Side-chain substitutions in a nanobody directed against ThiS

ThiS is a small bacterial sulfur-carrier protein of thiamine biosynthesis. The site considered here lies in its C-terminal half and combines strands, loops and a short helix.

Target sequence: MNELSIVLNGESFKLNKQVSITELFKVLDLSSKFMAVEINDEIIFRSSWDSYLINENDKVELVRAIGGG

Starting nanobody: QVQLQESGGGLVQPGGSLRLSCAASGRTSSIVGMSWFRQAPGKEREFVATAEWRDDSTFYADSVQGRFTVSRDNAKNTVYLQMNSLKPEDTAVYYCAIGTRTSSGRQKTYWGQGTQVTVSS

In silico complex, binder last:
Amino acid sequence: MNELSIVLNGESFKLNKQVSITELFKVLDLSSKFMAVEINDEIIFRSSWDSYLINENDKVELVRAIGGG
Amino acid sequence: QVQLQESGGGLVQPGGSLRLSCAASGRTSSIVGMSWFRQAPGKEREFVATAEWRDDSTFYADSVQGRFTVSRDNAKNTVYLQMNSLKPEDTAVYYCAIGTRTSSGRQKTYWGQGTQVTVSS
């Protein structure tokens, strides 16, 4: 059992296993289409989401972001 | 190492426009994107807009969508933030940030020093 805890949008959140940012959206049943991701006060760009593994105690902020293009 | 040069801030009347620039230099081949944040006095820094390097997609916070536009000059590794229809609540220090991919697969972020934007009559 590889549970870990993160701070998600300012609240404690427990994950059953380590996940990538992409997998986090699946765990939360959220579309990532209109979202930006901050981890520990830094934007993690979409090209990194599949490979970026979330760690114990990461501060994760999911922020609404709307495509402009 | 990556160096950032921000410019374009200033004082403007409500309804006015400003264009911010953020130019990256140095070891730019690993850049994955550039973003804009802002911080008003007494508030936390908040996301404004981002540009993805791979596909040139852009994304905006709700509070600026339709008024701000990010564009990119690929030849200069420069991102612009065109701010139109400015409101007093847009007053803040605006920060440019870039992300680079590290050899470990994580991301390293470089921050500019900030440029003041003041919207006041």
């Amino acid at each position: 059992m590889n549970e870990l805890s993160i701070v998600l949008n300012g609240e404690s959140f427990k994950l059953n296993k380590q996940v990538s940012i992409t997998e986090l959206f699946k765990v939360l049943d959220l579309s990532s289409k209109f979202m930006a991701v901050e981890i520990n006060d830094e934007i993690i760009f979409r090209s990194s989401w599949d490979s970026y593994l979330i760690n114990e105690n990461d501060k994760v902020e999911l922020v609404r972001a709307i495509g402009g293009g | 190492q990556v160096q950032l040069q921000e410019s374009g801030g200033g004082l403007v009347q409500p309804g006015g426009s400003l264009r911010l620039s953020c130019a990256a230099s140095g070891r730019t081949s690993s850049i994955v994107g550039m973003s804009w944040f802002r911080q008003a006095p007494g508030k936390e820094r908040e996301f404004v807009a981002t540009a993805e390097w791979r596909d040139d997609s852009t994304f905006y916070a709700d509070s600026v969508q339709g008024r701000f536009t990010v564009s990119r000059d690929n030849a200069k590794n420069t991102v612009y933030l065109q701010m139109n229809s400015l409101k007093p609540e847009d007053t803040a220090v605006y920060y440019c940030a870039i992300g680079t991919r590290t050899s470990s697969g994580r991301q390293k972020t470089y921050w500019g020093q900030g440029t003041q934007v003041t919207v006041s009559s």

The site centres on target residues Glu42 to Ser48, with Ala36 and Val63 on neighbouring strands. Numbering is sequential along each chain rather than by an antibody scheme. All structures and binding outcomes are computed, not measured. Each mutant is compared with the template, the best design so far, and its substitutions are discarded unless it becomes the new template.

The first mutant has tryptophan in place of Gly33, a CDR1 residue that just grazes target Phe45. With this substitution, the binder is predicted to grip the target far worse. No reliable pose emerges, possibly because the indole ring finds no room beside Phe45.

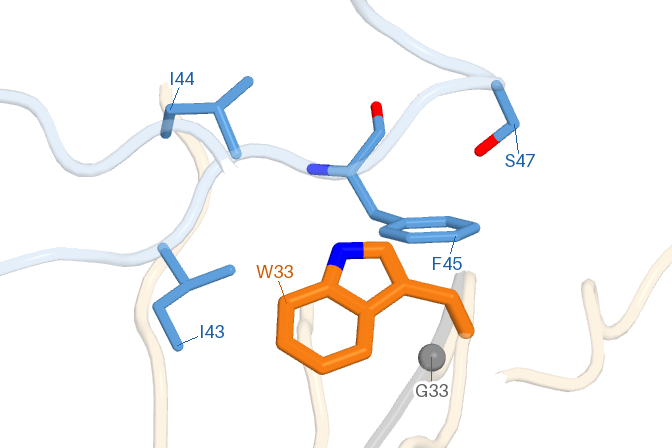
Tryptophan in place of Gly33 near target Ile43 to Phe45, with old side chains gray, new ones orange and target residues blue throughout the close-ups. Throughout, dashed lines are the polar contacts of just the one model drawn; the text counts only contacts that most of the models share.

Next, aspartate replaces Glu52 in CDR2 and leucine replaces Gln107 in CDR3. Glu52 lies against target Phe45 and Arg46, hydrogen bonding to the latter's backbone; Gln107 touches Ile44 and Phe45 and bonds to the backbone of Ile43 and Phe45. Should both substitutions be made, recognition is expected to deteriorate sharply. The pose is uncertain. Leucine lacks glutamine's hydrogen-bonding amide, but either change could be responsible.

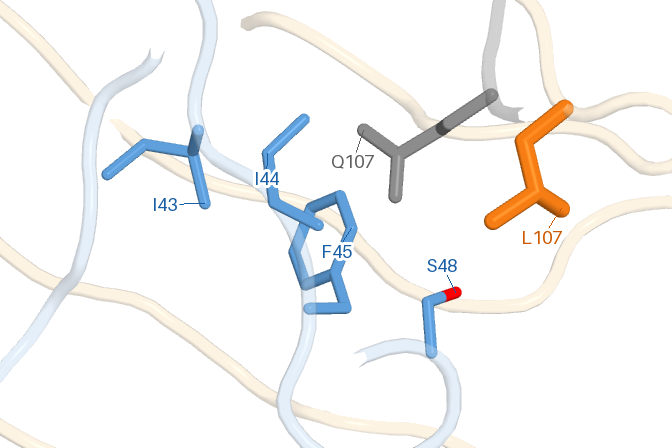
Leucine in place of Gln107, overlaid on the template's pose, with target Ile43, Ile44, Phe45 and Ser48.

Another mutant has arginine in place of Ser35 (CDR1), which rests on target Phe45, and lysine in place of Arg101 (CDR3), which bonds to the backbone of target Ser47. What happens to predicted binding is that it goes down. No dependable pose results; a long, charged arginine may fit poorly where serine meets an aromatic ring.

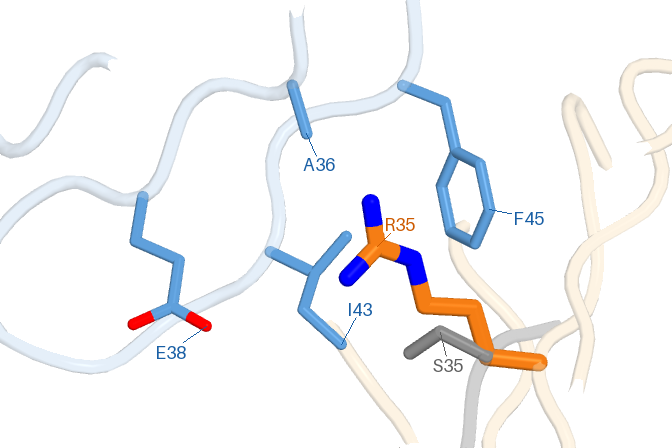
Arginine in place of Ser35, with target Ala36, Glu38, Ile43 and Phe45.

Glutamine in place of Arg101 is then paired with serine in place of Phe59, a CDR2 residue touching target Arg46, Ala65, Ile66 and Gly67. The pair appears inconsequential for predicted binding. Ser59 reaches only Ala65 and Gln101 makes no lasting contact, suggesting that the lost interactions contribute little in this template.

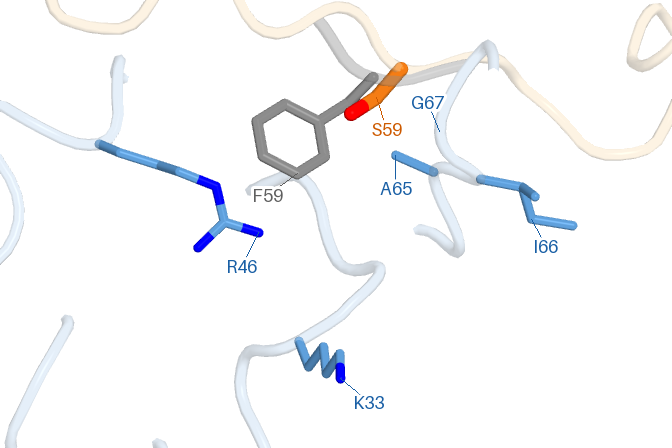
Serine in place of Phe59, with target Lys33, Arg46 and Ala65 to Gly67.

Tyrosine in place of the same Phe59 comes with isoleucine in place of Gly99, a CDR3 residue in marginal contact with target Phe45. When these are put into the binder, computed affinity falls steeply. The complex cannot be modelled with confidence. Crowding of Phe45 by isoleucine is plausible, although tyrosine's hydroxyl may also matter.

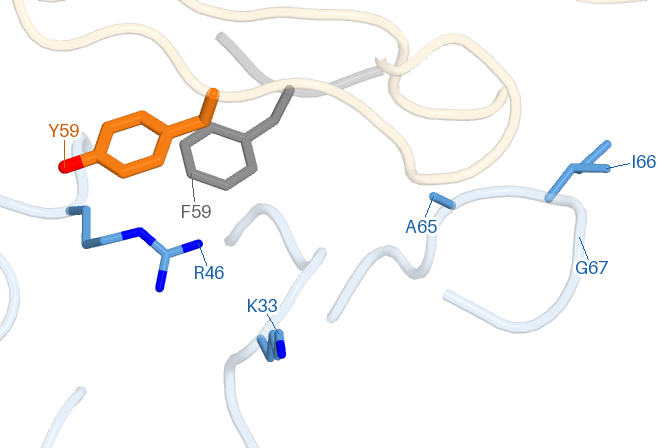
Tyrosine in place of Phe59, with target Lys33, Arg46 and Ala65 to Gly67.

The following mutant has tyrosine in place of Gly33 and threonine in place of Glu52, both neighbours of target Phe45. It is predicted to bind far worse and has no settled pose. Tyrosine may crowd the site as tryptophan seems to, and threonine may not reach the Arg46 backbone.

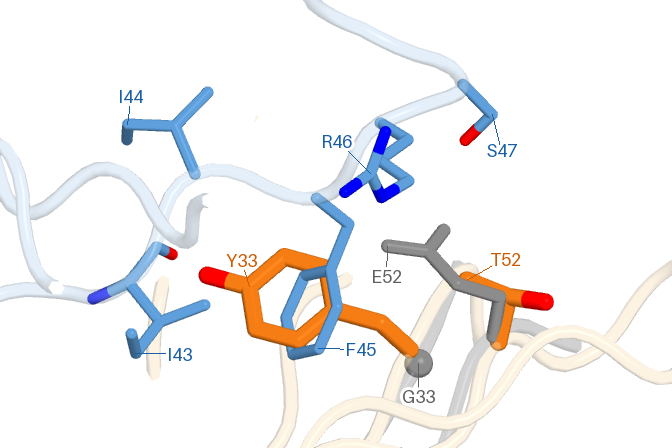
Threonine in place of Glu52 and tyrosine in place of Gly33, overlaid on the template's pose, with target Ile43 to Ser47.

With asparagine alone in place of Gly33, at the edge of target Phe45, the modelled grip is much weaker. The pose is again unreliable. Since a modest polar side chain fares like tryptophan, the position may lack spare room altogether, or need a backbone conformation that favors glycine.

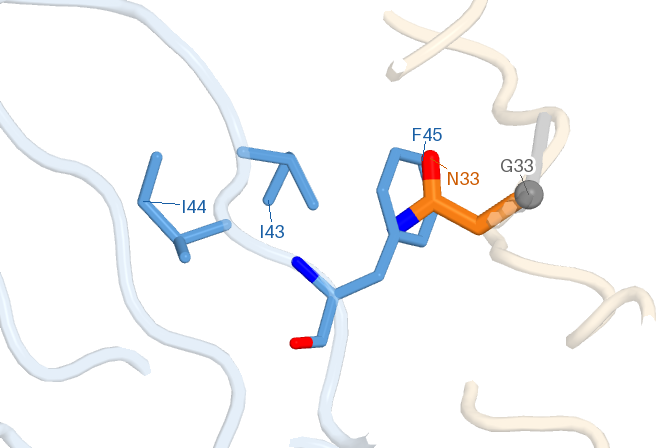
Asparagine in place of Gly33, overlaid on the template's pose, with target Ile43 to Phe45.

Serine in place of Phe59 is now examined alone, removing the ring that meets target Arg46 and Ala65 to Gly67. Recognition is expected to continue essentially unaltered. Ser59 keeps only the Ala65 contact, so the ring seems dispensable, and the earlier glutamine at position 101 was probably near neutral too.

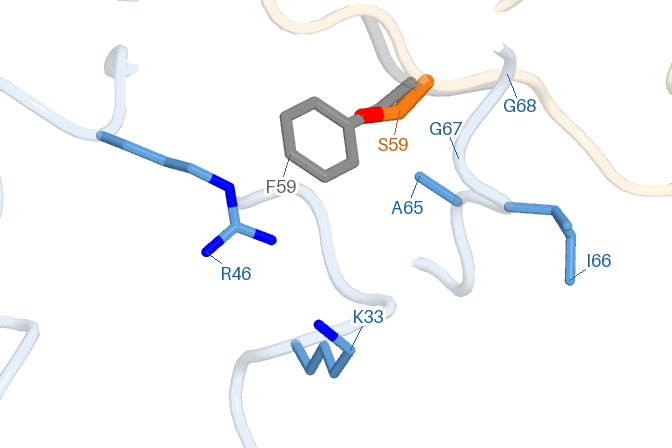
Serine in place of Phe59, with target Lys33, Arg46 and Ala65 to Gly68.

Methionine then replaces Thr50, a CDR2 residue brushing target Ile43 and Phe45, while isoleucine replaces Gln107, which bonds to their backbone. Predicted binding goes down sharply, and no credible pose remains. Isoleucine cannot supply those hydrogen bonds, though methionine's extra length could also interfere.

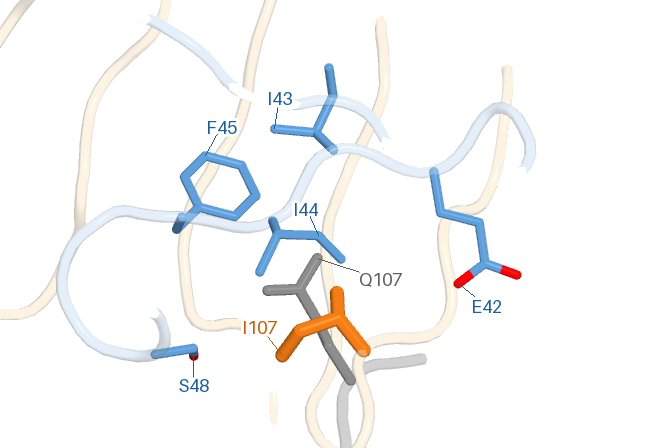
Isoleucine in place of Gln107, with target Glu42 to Phe45 and Ser48.

The next mutant has leucine in place of Val32 (CDR1), which lies against target Phe45, and serine in place of Ile98 (CDR3), which only skims it. The pair appears beneficial to predicted binding and becomes the template. Both positions keep their contacts, and binder Arg106 gains a salt bridge to target Asp58. Leucine may cover the ring better, but the two effects cannot be separated.

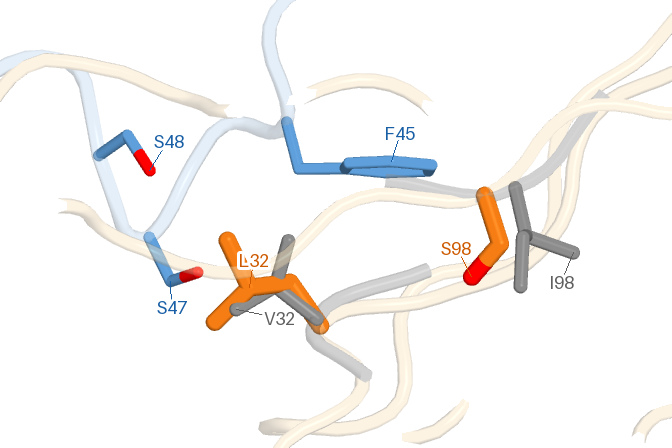
Leucine in place of Val32 and serine in place of Ile98, with target Phe45, Ser47 and Ser48.

Aspartate in place of Glu52 is now combined with lysine in place of Arg101; the old residues bond to the backbone of target Arg46 and Ser47, respectively. When both are introduced, computed affinity rises, and this mutant becomes the template. Each keeps its charge and hydrogen bond. Binder Ser35 gains contact with target Ile43, and framework Phe37 with Asp41 and Glu42, while binder Thr58 loses its bond to Gly68 and Phe59 leaves Arg46 and Ile66. The shorter side chains may let the binder reseat. Their earlier partners, Leu107 and Arg35, now look the likelier causes of those losses, although the template differed.

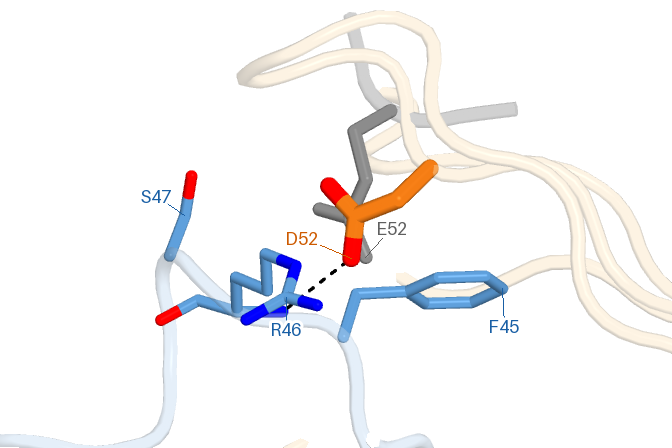
Aspartate in place of Glu52, with target Phe45, Arg46 and Ser47.

A mutant with tryptophan in place of Met34, a CDR1 residue hardly touching target Phe45, is predicted to bind worse. Trp34 is equally peripheral, and binder Phe37 gains contact with target Glu38. These contacts do not explain the decline.

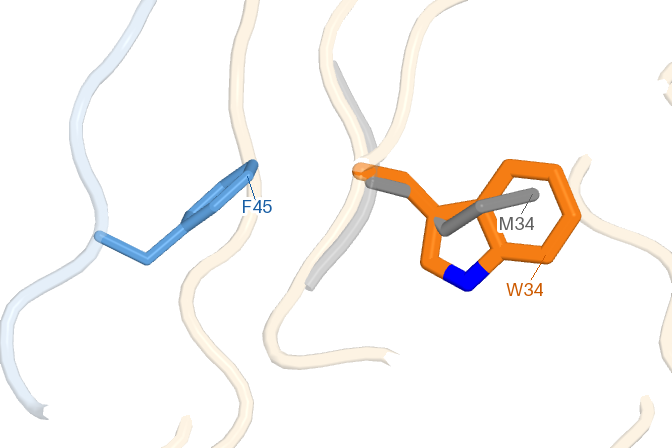
Tryptophan in place of Met34, with target Phe45.

Arginine next replaces Leu32, which rests on target Phe45, and lysine replaces Asp55 in CDR2, which forms a salt bridge with target Arg46. With both, the binder is expected to grip far worse. No trustworthy pose is found. Lysine probably turns attraction into repulsion, while arginine puts charge into a hydrophobic contact; either might suffice.

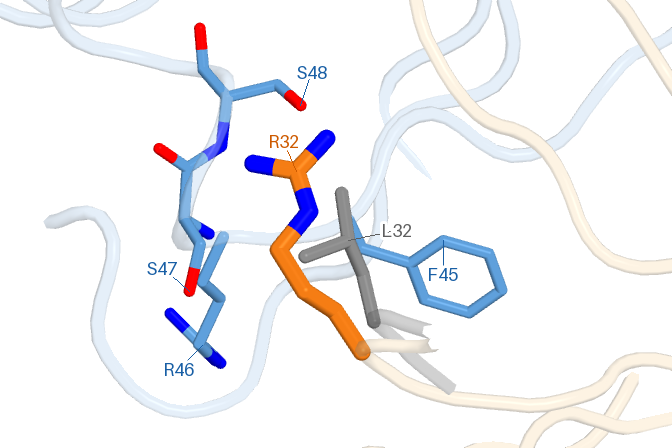
Arginine in place of Leu32, overlaid on the template's pose, with target Phe45 to Ser48.

Gly105 in CDR3 hydrogen bonds through its backbone to target Ser51. Should phenylalanine take its place, predicted recognition deteriorates greatly. Phe105 merely brushes Ser51 and Tyr52, and the bond disappears. Binder Asp52 and Arg54 also stop packing against target Arg46, and Lys101 loses its bond to Ser47, suggesting that the ring disturbs the loop and the wider fit.

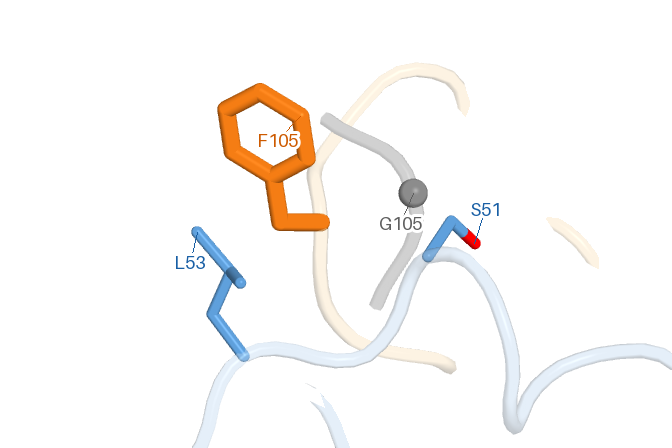
Phenylalanine in place of Gly105, with target Ser51 and Leu53.

Isoleucine is then put in place of Gly33, still on the fringe of target Phe45. Modelled binding goes down steeply, with no convincing pose. An aliphatic side chain does no better than aromatic or polar ones, pointing to space or backbone geometry rather than polarity.

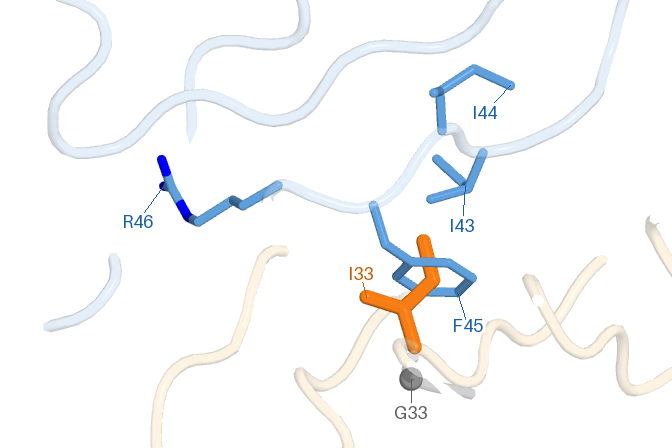
Isoleucine in place of Gly33, overlaid on the template's pose, with target Ile43 to Arg46.

Valine in place of Arg54, a CDR2 residue lying along target Arg46, accompanies leucine in place of Gln107, which now bonds to target Ser48 as well as the Ile43 and Phe45 backbone. The pair appears strongly detrimental to predicted binding, and the pose is unresolved. Every mutant lacking this glutamine fares badly, which implicates its amide, although it is never replaced alone.

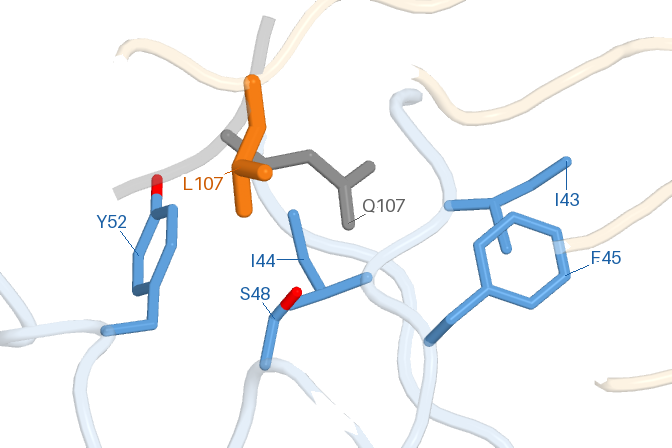
Leucine in place of Gln107, with target Ile43 to Phe45, Ser48 and Tyr52.

In this template, Phe59 contacts target Phe34, Met35, Ala36 and Ala65. When isoleucine is put in its place, computed affinity rises, and the substitution is carried forward. Ile59 exchanges Ala65 for Val63 and keeps the rest, while binder Leu32 gains contact with target Ser47 and Asp55 with Arg46. A compact, branched side chain may fit this hydrophobic patch more closely than a flat ring.

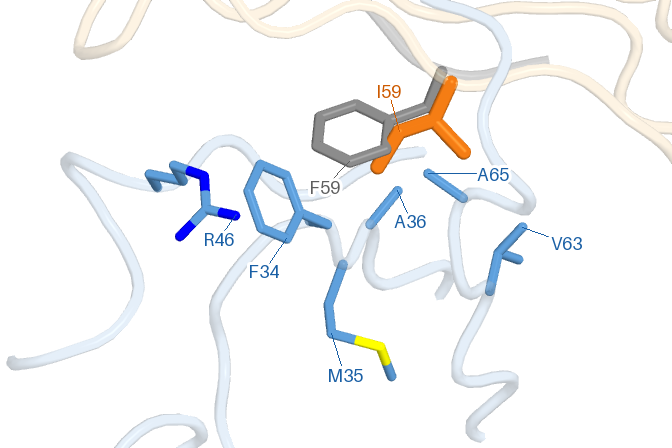
Isoleucine in place of Phe59, with target Phe34 to Ala36, Arg46, Val63 and Ala65.

A further mutant has valine in place of Gly33, beside target Phe45, and lysine in place of Thr109, a CDR3 residue that touches and hydrogen bonds to target Glu42. It is predicted to bind far worse and lacks a reliable pose. Lysine could in principle pair with glutamate, but its effect is unknown, since the change at Gly33 may account for the whole loss.

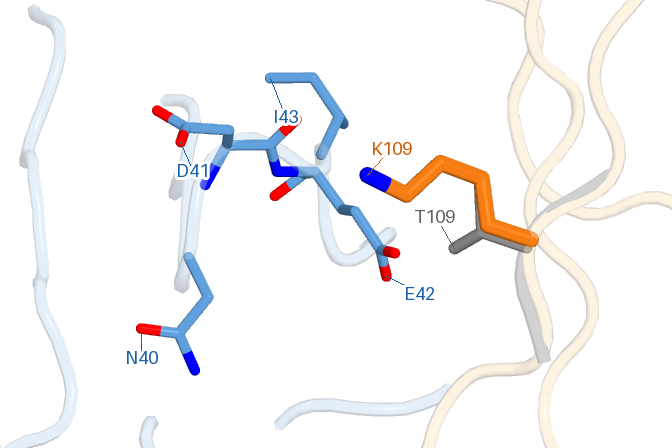
Lysine in place of Thr109, overlaid on the template's pose, with target Asn40 to Ile43.

The best design overall carries Leu32, Asp52, Ile59, Ser98 and Lys101. It is predicted to bind far better than the starting nanobody, and its interface is modelled with confidence.

Final sequence: QVQLQESGGGLVQPGGSLRLSCAASGRTSSILGMSWFRQAPGKEREFVATADWRDDSTIYADSVQGRFTVSRDNAKNTVYLQMNSLKPEDTAVYYCASGTKTSSGRQKTYWGQGTQVTVSS

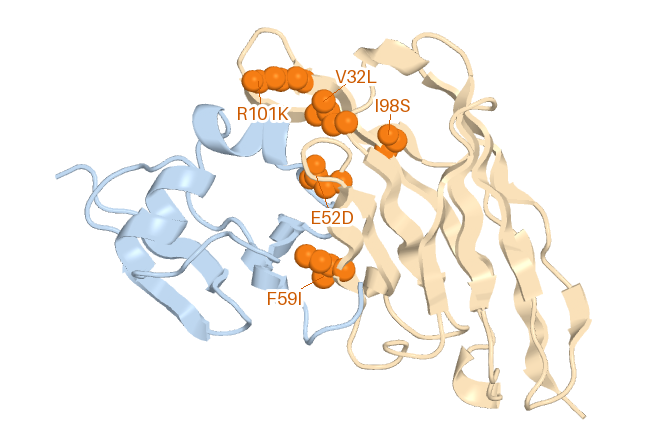
The final complex, with the target pale blue, the binder pale orange and side chains that differ from the start as orange spheres.

The predictions favor a binder that fits closely around target Ile43 and Phe45 while hydrogen bonding to the exposed backbone nearby. Binder Leu32 covers Phe45, and Ser35, Phe37, Phe47 and Thr50 surround Ile43. Gln107 supplies an amide to the Ile43 and Phe45 backbone, Asp52 and Arg54 bond to that of Arg46, and Lys101 to that of Ser47. Acidic Asp55 complements the charge of Arg46, and aliphatic Ile59 suits the patch from Phe34 to Val63 across the strands. At the margins, binder Thr109 engages target Glu42, and Arg106 engages Tyr52 and Leu53.

The predictions argue most clearly for keeping glycine at binder positions 33 and 105, and against tryptophan at 34. On the weaker evidence of paired substitutions, they also disfavor hydrophobic replacements for Gln107, added bulk at 35, 50 or 99, and positive charge at 32 or 55.